The target is the large ribosomal subunit protein uL18 from Archaea.

Target sequence: MKKTKTRISYHRKKSGKTNYKKRLALLKSQKDRLTIRRSNKYVMLQIIKYEPAGDKVLVSVSSSVLLRLGWKYSCKNIPACYLTGLLFGKTASEKKLKEAVLDLGLQTPIKGSRLYATLKGVVDSGLKVPCSEEVFPNEERITGKHISEKILKDFESIKTKITK

Starting nanobody: QVQLVEYGGGSVQAGGYLRLSCVASGSDDVFFEMGWYRQAPGKERELVASILMFGSPKYADSVKGRFTISRDNAKNTVYLQMNSLKPEDTAVYYCAAMSLSGRGWDYWGQGTQVTVSS

Predicted starting complex, target first:
Amino acid sequence: MKKTKTRISYHRKKSGKTNYKKRLALLKSQKDRLTIRRSNKYVMLQIIKYEPAGDKVLVSVSSSVLLRLGWKYSCKNIPACYLTGLLFGKTASEKKLKEAVLDLGLQTPIKGSRLYATLKGVVDSGLKVPCSEEVFPNEERITGKHISEKILKDFESIKTKITK
Amino acid sequence: QVQLVEYGGGSVQAGGYLRLSCVASGSDDVFFEMGWYRQAPGKERELVASILMFGSPKYADSVKGRFTISRDNAKNTVYLQMNSLKPEDTAVYYCAAMSLSGRGWDYWGQGTQVTVSS
């Protein structure tokens, strides 16, 4: 039996090499970076510009603002993440930002996840963020129809408020 | 370091008008929502009007049709045009703002007095 690549060996290679390659590519691109972070109750998006004196946050949006639009469900579920991404991209467009590159830091995202639901909203808003369409949740999950018809109705209402 | 400052308060006769403005400083960001609250003596502070960064004003029933809220995102300024004023509109008017990353009305002004004489 082949000695499995020990947990120590595999772990060091994976963590060190993968993170360094992604970080270096982002710095070389010189493009503004889109970050998506989760807190206990909310998701937060930012566009960050590198500057020698320290990074500058150009746009910052939290899913908590959905409550002001009448959202009454989790602010971290897939529909909320999508709506927050949509609002974020509209906000970025009004600040004349046209593109960004996704910077996940140390996150390892899963296809169909809340993170990719958030990104789908950003992309649908018209902000140019390179990504594969294969990573996004399907429409039923995005709208919350898989949860309930009440969520679907409220999702569409809030989506209309954002895009109006 | 965000600071909201109200302008335009004063005294007028019933049926008159006033225009309030509120200038936000200390932030380069557009606020998600800006609005006006008021508090009459012995009463709780109540929402008068609010407006989202992309429009969509809201009004209390008591002022609908008489007051108009607007905002200038480039100047981080919100306005309240108050027409057909009534003695019941007498109150301290407070400006409030909610950031796009906040969880509620994050910032409040110190208030400006509006007095409507019968």

Every structure and every outcome below is computed: a model's estimate of the interface, not a laboratory measurement, decides how each variant fares. Residues are numbered sequentially along each chain as shown.

### G102L

The first variant changes one residue of the binder's third loop, CDR3. G102 has no side chain, and its backbone hydrogen-bonds to the target's S64. G102L puts a branched, greasy side chain at this point.

The change is predicted to weaken binding greatly, so the starting design remains the current lead. The model no longer settles on a placement for L102 against the target. A likely reason is bulk: leucine needs room where glycine needs none, and the loop backbone lies close to the target here.

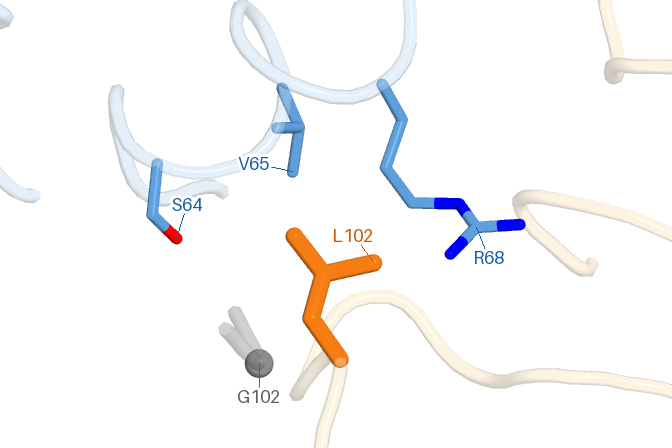
G102L beside the target's S64, V65 and R68, with the old side chain in gray, the new one in orange and the target's residues in blue. Throughout, dashed lines are the polar contacts of just the one model drawn; a bond that most other predictions lack is treated as absent in the text.

### R103G

The next residue along CDR3 is R103, whose long side chain lies against the target's Y42 and S64. R103G removes that side chain entirely.

Predicted affinity stays essentially level, and the current lead is kept. G103 only grazes S64, and the neighboring G102 loses its backbone hydrogen bond to the same target residue. Since so much contact disappears at so little predicted cost, R103 probably contributes little in this design.

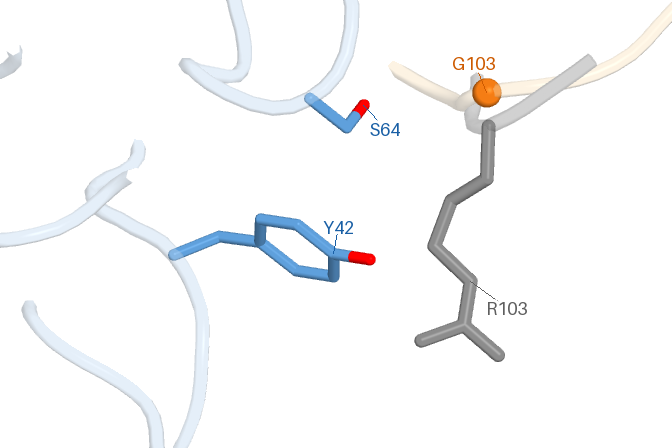
R103G beside the target's Y42 and S64.

### S56D

This change is in CDR2, the second loop. S56 sits at the edge of the interface, just brushing the target's K164. S56D replaces a small polar side chain with a negatively charged one.

The variant is predicted to bind more tightly, and S56D is carried forward in the new current lead. D56 forms a salt bridge with the target's K161. Opposite charges attract, which probably accounts for the gain: this edge of the target offers lysines, and serine had no charge to answer them.

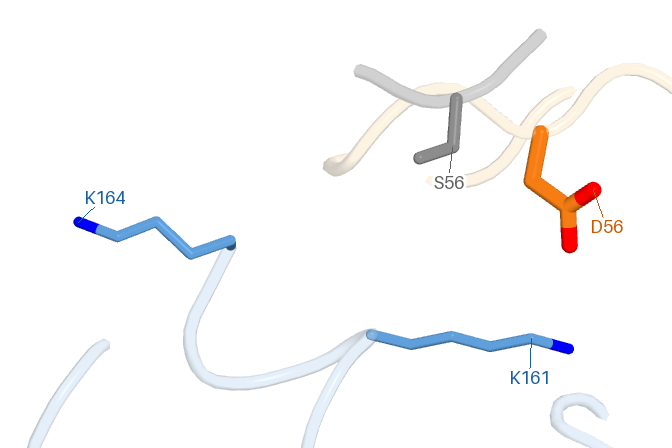
S56D beside the target's K161 and K164.

### D29Y/S99N/L100P

Three changes come together here. In CDR1, D29 holds a salt bridge with the target's K95. In CDR3, S99 lightly touches the target's V65, while L100 nestles against V61, L87 and T91 and pairs backbone to backbone with S62. The variant replaces them with tyrosine, asparagine and proline.

A large loss of binding is predicted, and the current lead stands. None of the three new residues has a dependable placement. D29Y certainly gives up the negative charge that faced K95, which may matter, but the three changes cannot be separated here.

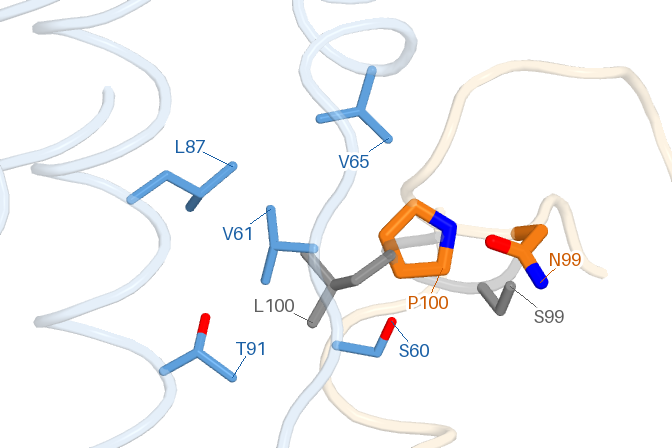
L100P and S99N, laid onto the earlier design's pose, beside the target's S60, V61, V65, L87 and T91.

### F32Y/K58Y/S101N

This variant touches all three loops. F32, in CDR1, rests on the target's V65, R68 and L69. K58, in CDR2, hydrogen-bonds to the backbone of R68, although its positive charge also sits near that arginine's own. S101, in CDR3, lies against M44 and S60. They become tyrosine, tyrosine and asparagine.

Binding is predicted to diminish sharply, so the current lead does not change. The model gives no reliable position for any of the three replacements. F32Y and S101N both add polarity, but the contacts do not show which change does the damage.

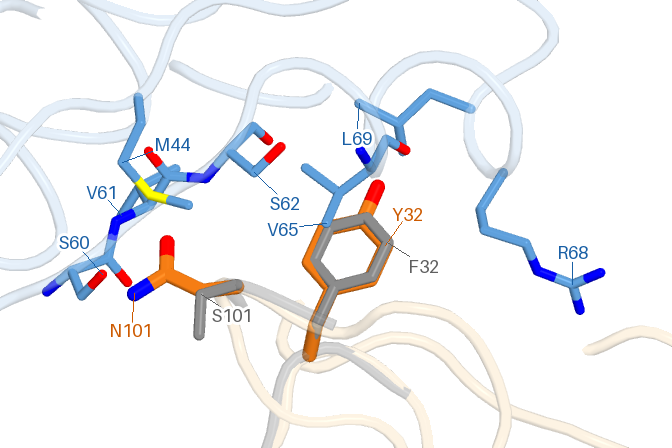
F32Y and S101N, laid onto the earlier design's pose, beside the target's M44, S60, V61, S62, V65, R68 and L69.

### D28T/V30I/G104D

D28 and V30 in CDR1 and G104 in CDR3 make no steady contact with the target. The variant removes a negative charge at 28, lengthens a greasy side chain at 30 and introduces a negative charge at 104.

Together the changes are expected to enhance affinity, and all three are carried forward. I30 now lies against the target's E94 and K95, T28 grazes K95, and D104 forms a salt bridge with R68. Elsewhere, M53 settles against T91, while S101 loosens its hold on M44 and S60. The new charge pair at R68 is a plausible contributor, but no single change can claim the gain.

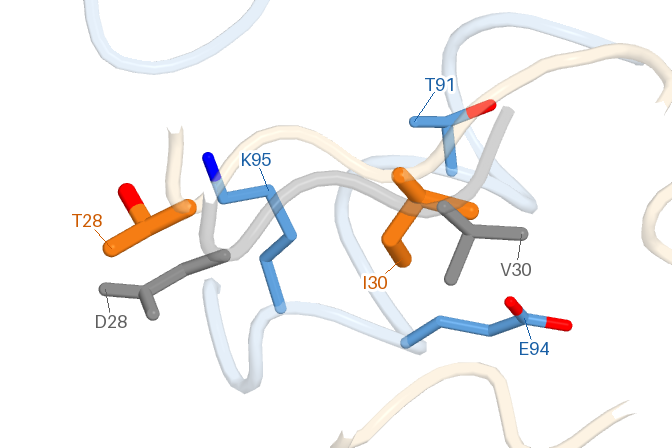
V30I and D28T beside the target's T91, E94 and K95.

### L100P

Here proline replaces L100 on its own. As before, the leucine covers the target's V61, L87 and T91 and shares a backbone-to-backbone hydrogen bond with S62.

The predicted effect is close to nil, and the current lead keeps its leucine. P100 still meets V61 and retains the backbone pairing with S62, though it lets go of L87 and T91; S101 moves back against S60. The surviving backbone bond may help explain the tolerance. By inference, the earlier loss with D29Y and S99N probably did not come from proline alone, though the lead has changed since then.

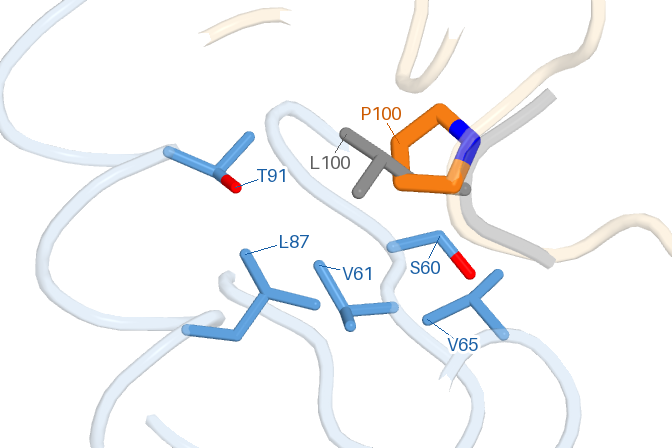
L100P beside the target's S60, V61, V65, L87 and T91.

### T28A/L100V/S101N

Three positions change again. T28 grazes the target's K95, L100 holds the contacts just described, and S101 lightly touches M44, S60, S62 and S64. Alanine, valine and asparagine take their places.

The variant is predicted to bind far more weakly, leaving the current lead in place. N101 does hydrogen-bond to the backbone of S60 and S62, but V100 keeps only V61 and loses the backbone pairing with S62. The binder's E33 also loses its salt bridge with R68, I30 leaves K95, and G102's backbone bond shifts from S64 to R68. The lost charge pair may be part of the cost; the new hydrogen bonds evidently do not make up for the whole.

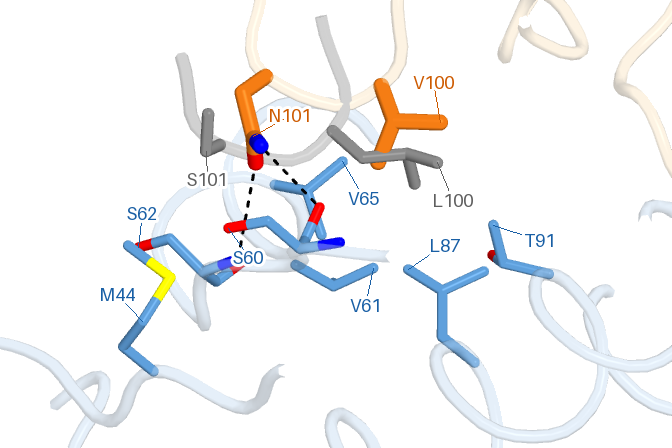
L100V and S101N beside the target's M44, S60, V61, S62, V65, L87 and T91.

### L52V/L100I/G102A

L52, in CDR2, lies against the target's L69. L100 keeps its greasy contacts and backbone pairing, and G102 its backbone bond to S64. This variant shortens the first, reshapes the second and adds a single methyl group to the third.

A severe predicted loss follows, and the current lead is unchanged. None of the new residues is placed with confidence. All three changes are modest in size, and the contacts do not explain which one matters.

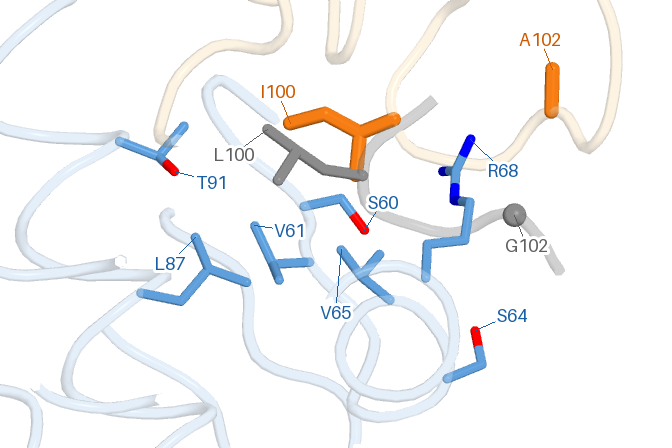
L100I and G102A beside the target's S60, V61, S64, V65, R68, L87 and T91.

### M53Y/S101T

M53, in CDR2, lies against the target's T91, and S101, in CDR3, only skims M44, S60, S62 and S64. The variant introduces a large aromatic residue with a hydroxyl at 53 and a slightly bulkier hydroxyl residue at 101.

This pair is predicted to strengthen binding, and both changes join the current lead. Y53 covers L87, T91 and E94 and hydrogen-bonds to T91, both to its backbone and to its side chain. T101 fits against M44, S60, V61 and S62. There are costs: D104 loses its salt bridge with R68, I30 leaves K95, L100 leaves L87, and K58 comes near the like-charged K161. The wider contact of both new side chains probably outweighs these, though their shares cannot be divided.

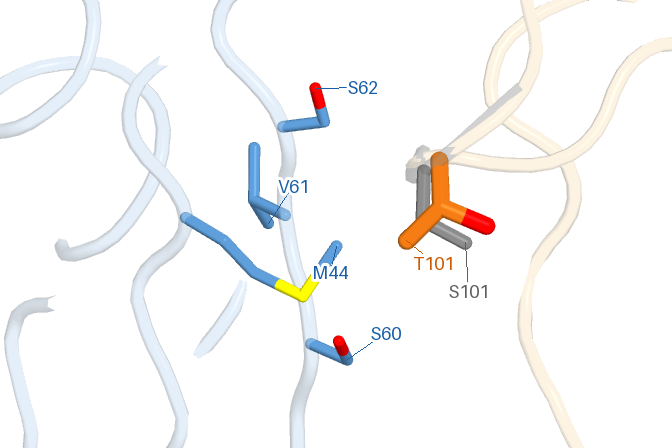
S101T beside the target's M44, S60, V61 and S62.

### F32Y/R103M

F32 now covers the target's V65, R68, L69 and L87, while R103 rests on Y42. The variant adds a hydroxyl to the first and exchanges the second for an uncharged, flexible side chain.

Binding is predicted to fall steeply, and the current lead holds. Neither new residue finds a trustworthy position. A polar hydroxyl may suit the greasy surroundings of F32 poorly, but R103M changes at the same time, so the cause stays open.

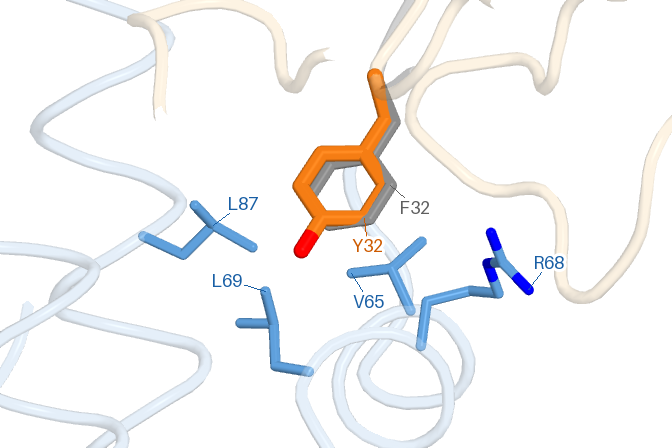
F32Y, laid onto the earlier design's pose, beside the target's V65, R68, L69 and L87.

### F32L

Now position 32 changes alone, from the aromatic ring that spans V65, R68, L69 and L87 to a smaller greasy side chain.

A plain loss of affinity is predicted, and F32 stays in the current lead. L32 keeps V65 and R68 but no longer reaches L69 or L87. The binder's D29 also loses its salt bridge with K95, while Y53 gains a hydrogen bond to E94. Leucine is greasy too, so the likely shortfall is size: it covers less of this patch than phenylalanine does.

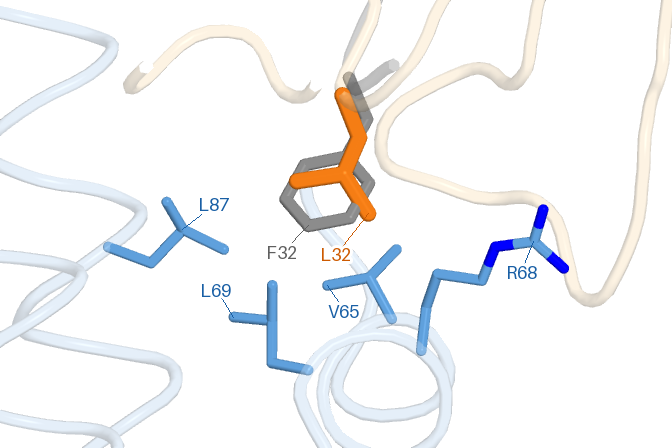
F32L beside the target's V65, R68, L69 and L87.

### F54Q/R103W

F54, in CDR2, lies against the target's L87, K90 and I162, and R103 against Y42. Glutamine makes the first polar; tryptophan makes the second large and aromatic.

The variant is predicted to bind much more weakly, and the current lead is retained. Neither replacement has a settled pose. Losing a greasy ring beside L87 and I162 could well hurt, but the pairing with R103W prevents a firm assignment.

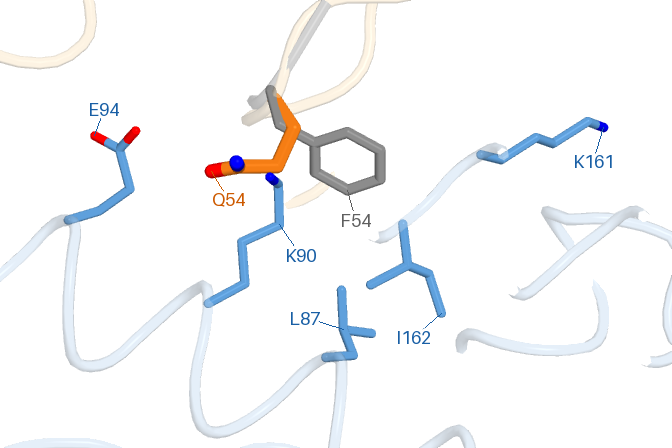
F54Q, laid onto the earlier design's pose, beside the target's L87, K90, E94, K161 and I162.

### T101S/G102Y

T101 touches M44, S60, V61 and S62, and G102 still offers its backbone to S64. The variant trims the threonine back to serine and puts a bulky aromatic side chain on the glycine.

Affinity is expected to be reduced drastically, so the current lead keeps both residues. The model cannot place either replacement reliably. Bulk at 102 is the likelier culprit, since serine at 101 was present in earlier leads.

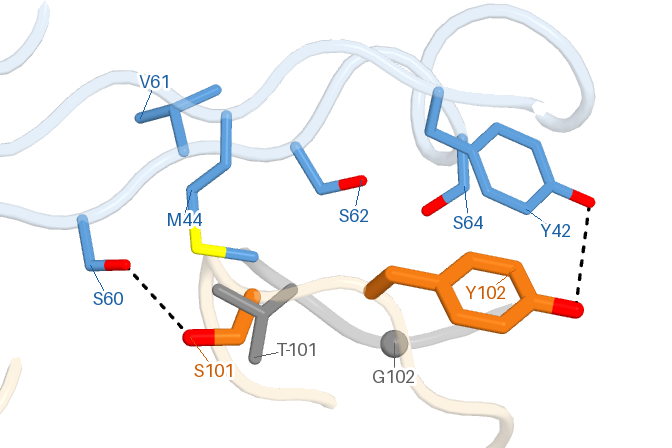
T101S and G102Y beside the target's Y42, M44, S60, V61, S62 and S64.

### T28F/G102R

T28 still only grazes the target's K95, and G102 keeps its backbone bond to S64. Here they become a large aromatic and a long, positively charged residue.

A large predicted loss results, and neither change is adopted. F28 makes no steady contact, and R102 merely skims S64 and V65, without the backbone bond. Nearby, R103 swings from Y42 to L67, T101 leaves S62 and M98 leaves V65. The disturbed contacts cluster in CDR3, which suggests that the side chain at 102 is the main problem.

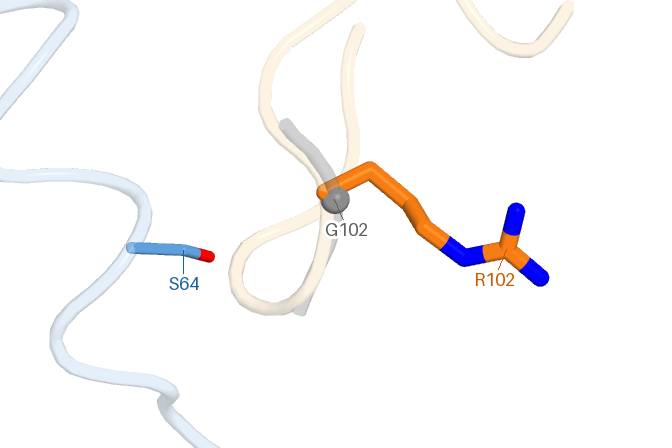
G102R beside the target's S64.

### The final design

The overall best is the M53Y/S101T variant, which also carries S56D, D28T, V30I and G104D. It is predicted to bind far more tightly than the starting nanobody.

Final nanobody: QVQLVEYGGGSVQAGGYLRLSCVASGSTDIFFEMGWYRQAPGKERELVASILYFGDPKYADSVKGRFTISRDNAKNTVYLQMNSLKPEDTAVYYCAAMSLTGRDWDYWGQGTQVTVSS

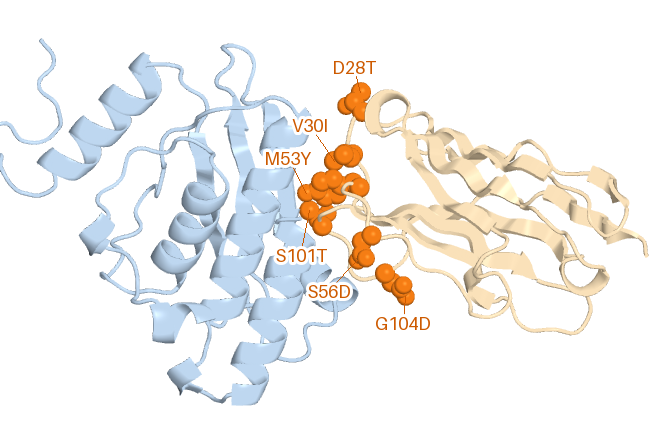
The whole final complex, with the target in pale blue, the binder in pale orange and the side chains that differ from the start as orange spheres.

### What this target wants from a binder

The predictions favor a greasy center framed by charge. F32 is the clearest anchor: leucine alone costs affinity there, and tyrosine appears only in variants that lose heavily. Around it, L52, F54 and L100 meet the target's greasy residues. L100 is less strict, since proline alone is tolerated; valine and isoleucine fail only in company, as do the changes tried at 52 and 54.

Position 102 favors glycine. Leucine alone is very costly, and alanine, tyrosine and arginine all occur in heavily losing combinations. Next to it, threonine at 101 and tyrosine at 53 arrive together with a gain and make broad contact, whereas asparagine at 101 appears only in losing variants.

The target's lysines and arginine favor negative partners: D29 for K95 and E33 for R68. D56 helps when introduced alone, and D104 arrives in a winning group, yet neither salt bridge appears among the final contacts, so their lasting value is less certain. R103 looks dispensable when cut to glycine, but that does not license bulkier or greasier replacements, which remain untested alone. Above all, the predictions advise against side chains at 102, shrinking F32, and assuming that a new hydrogen bond will repay contacts lost elsewhere.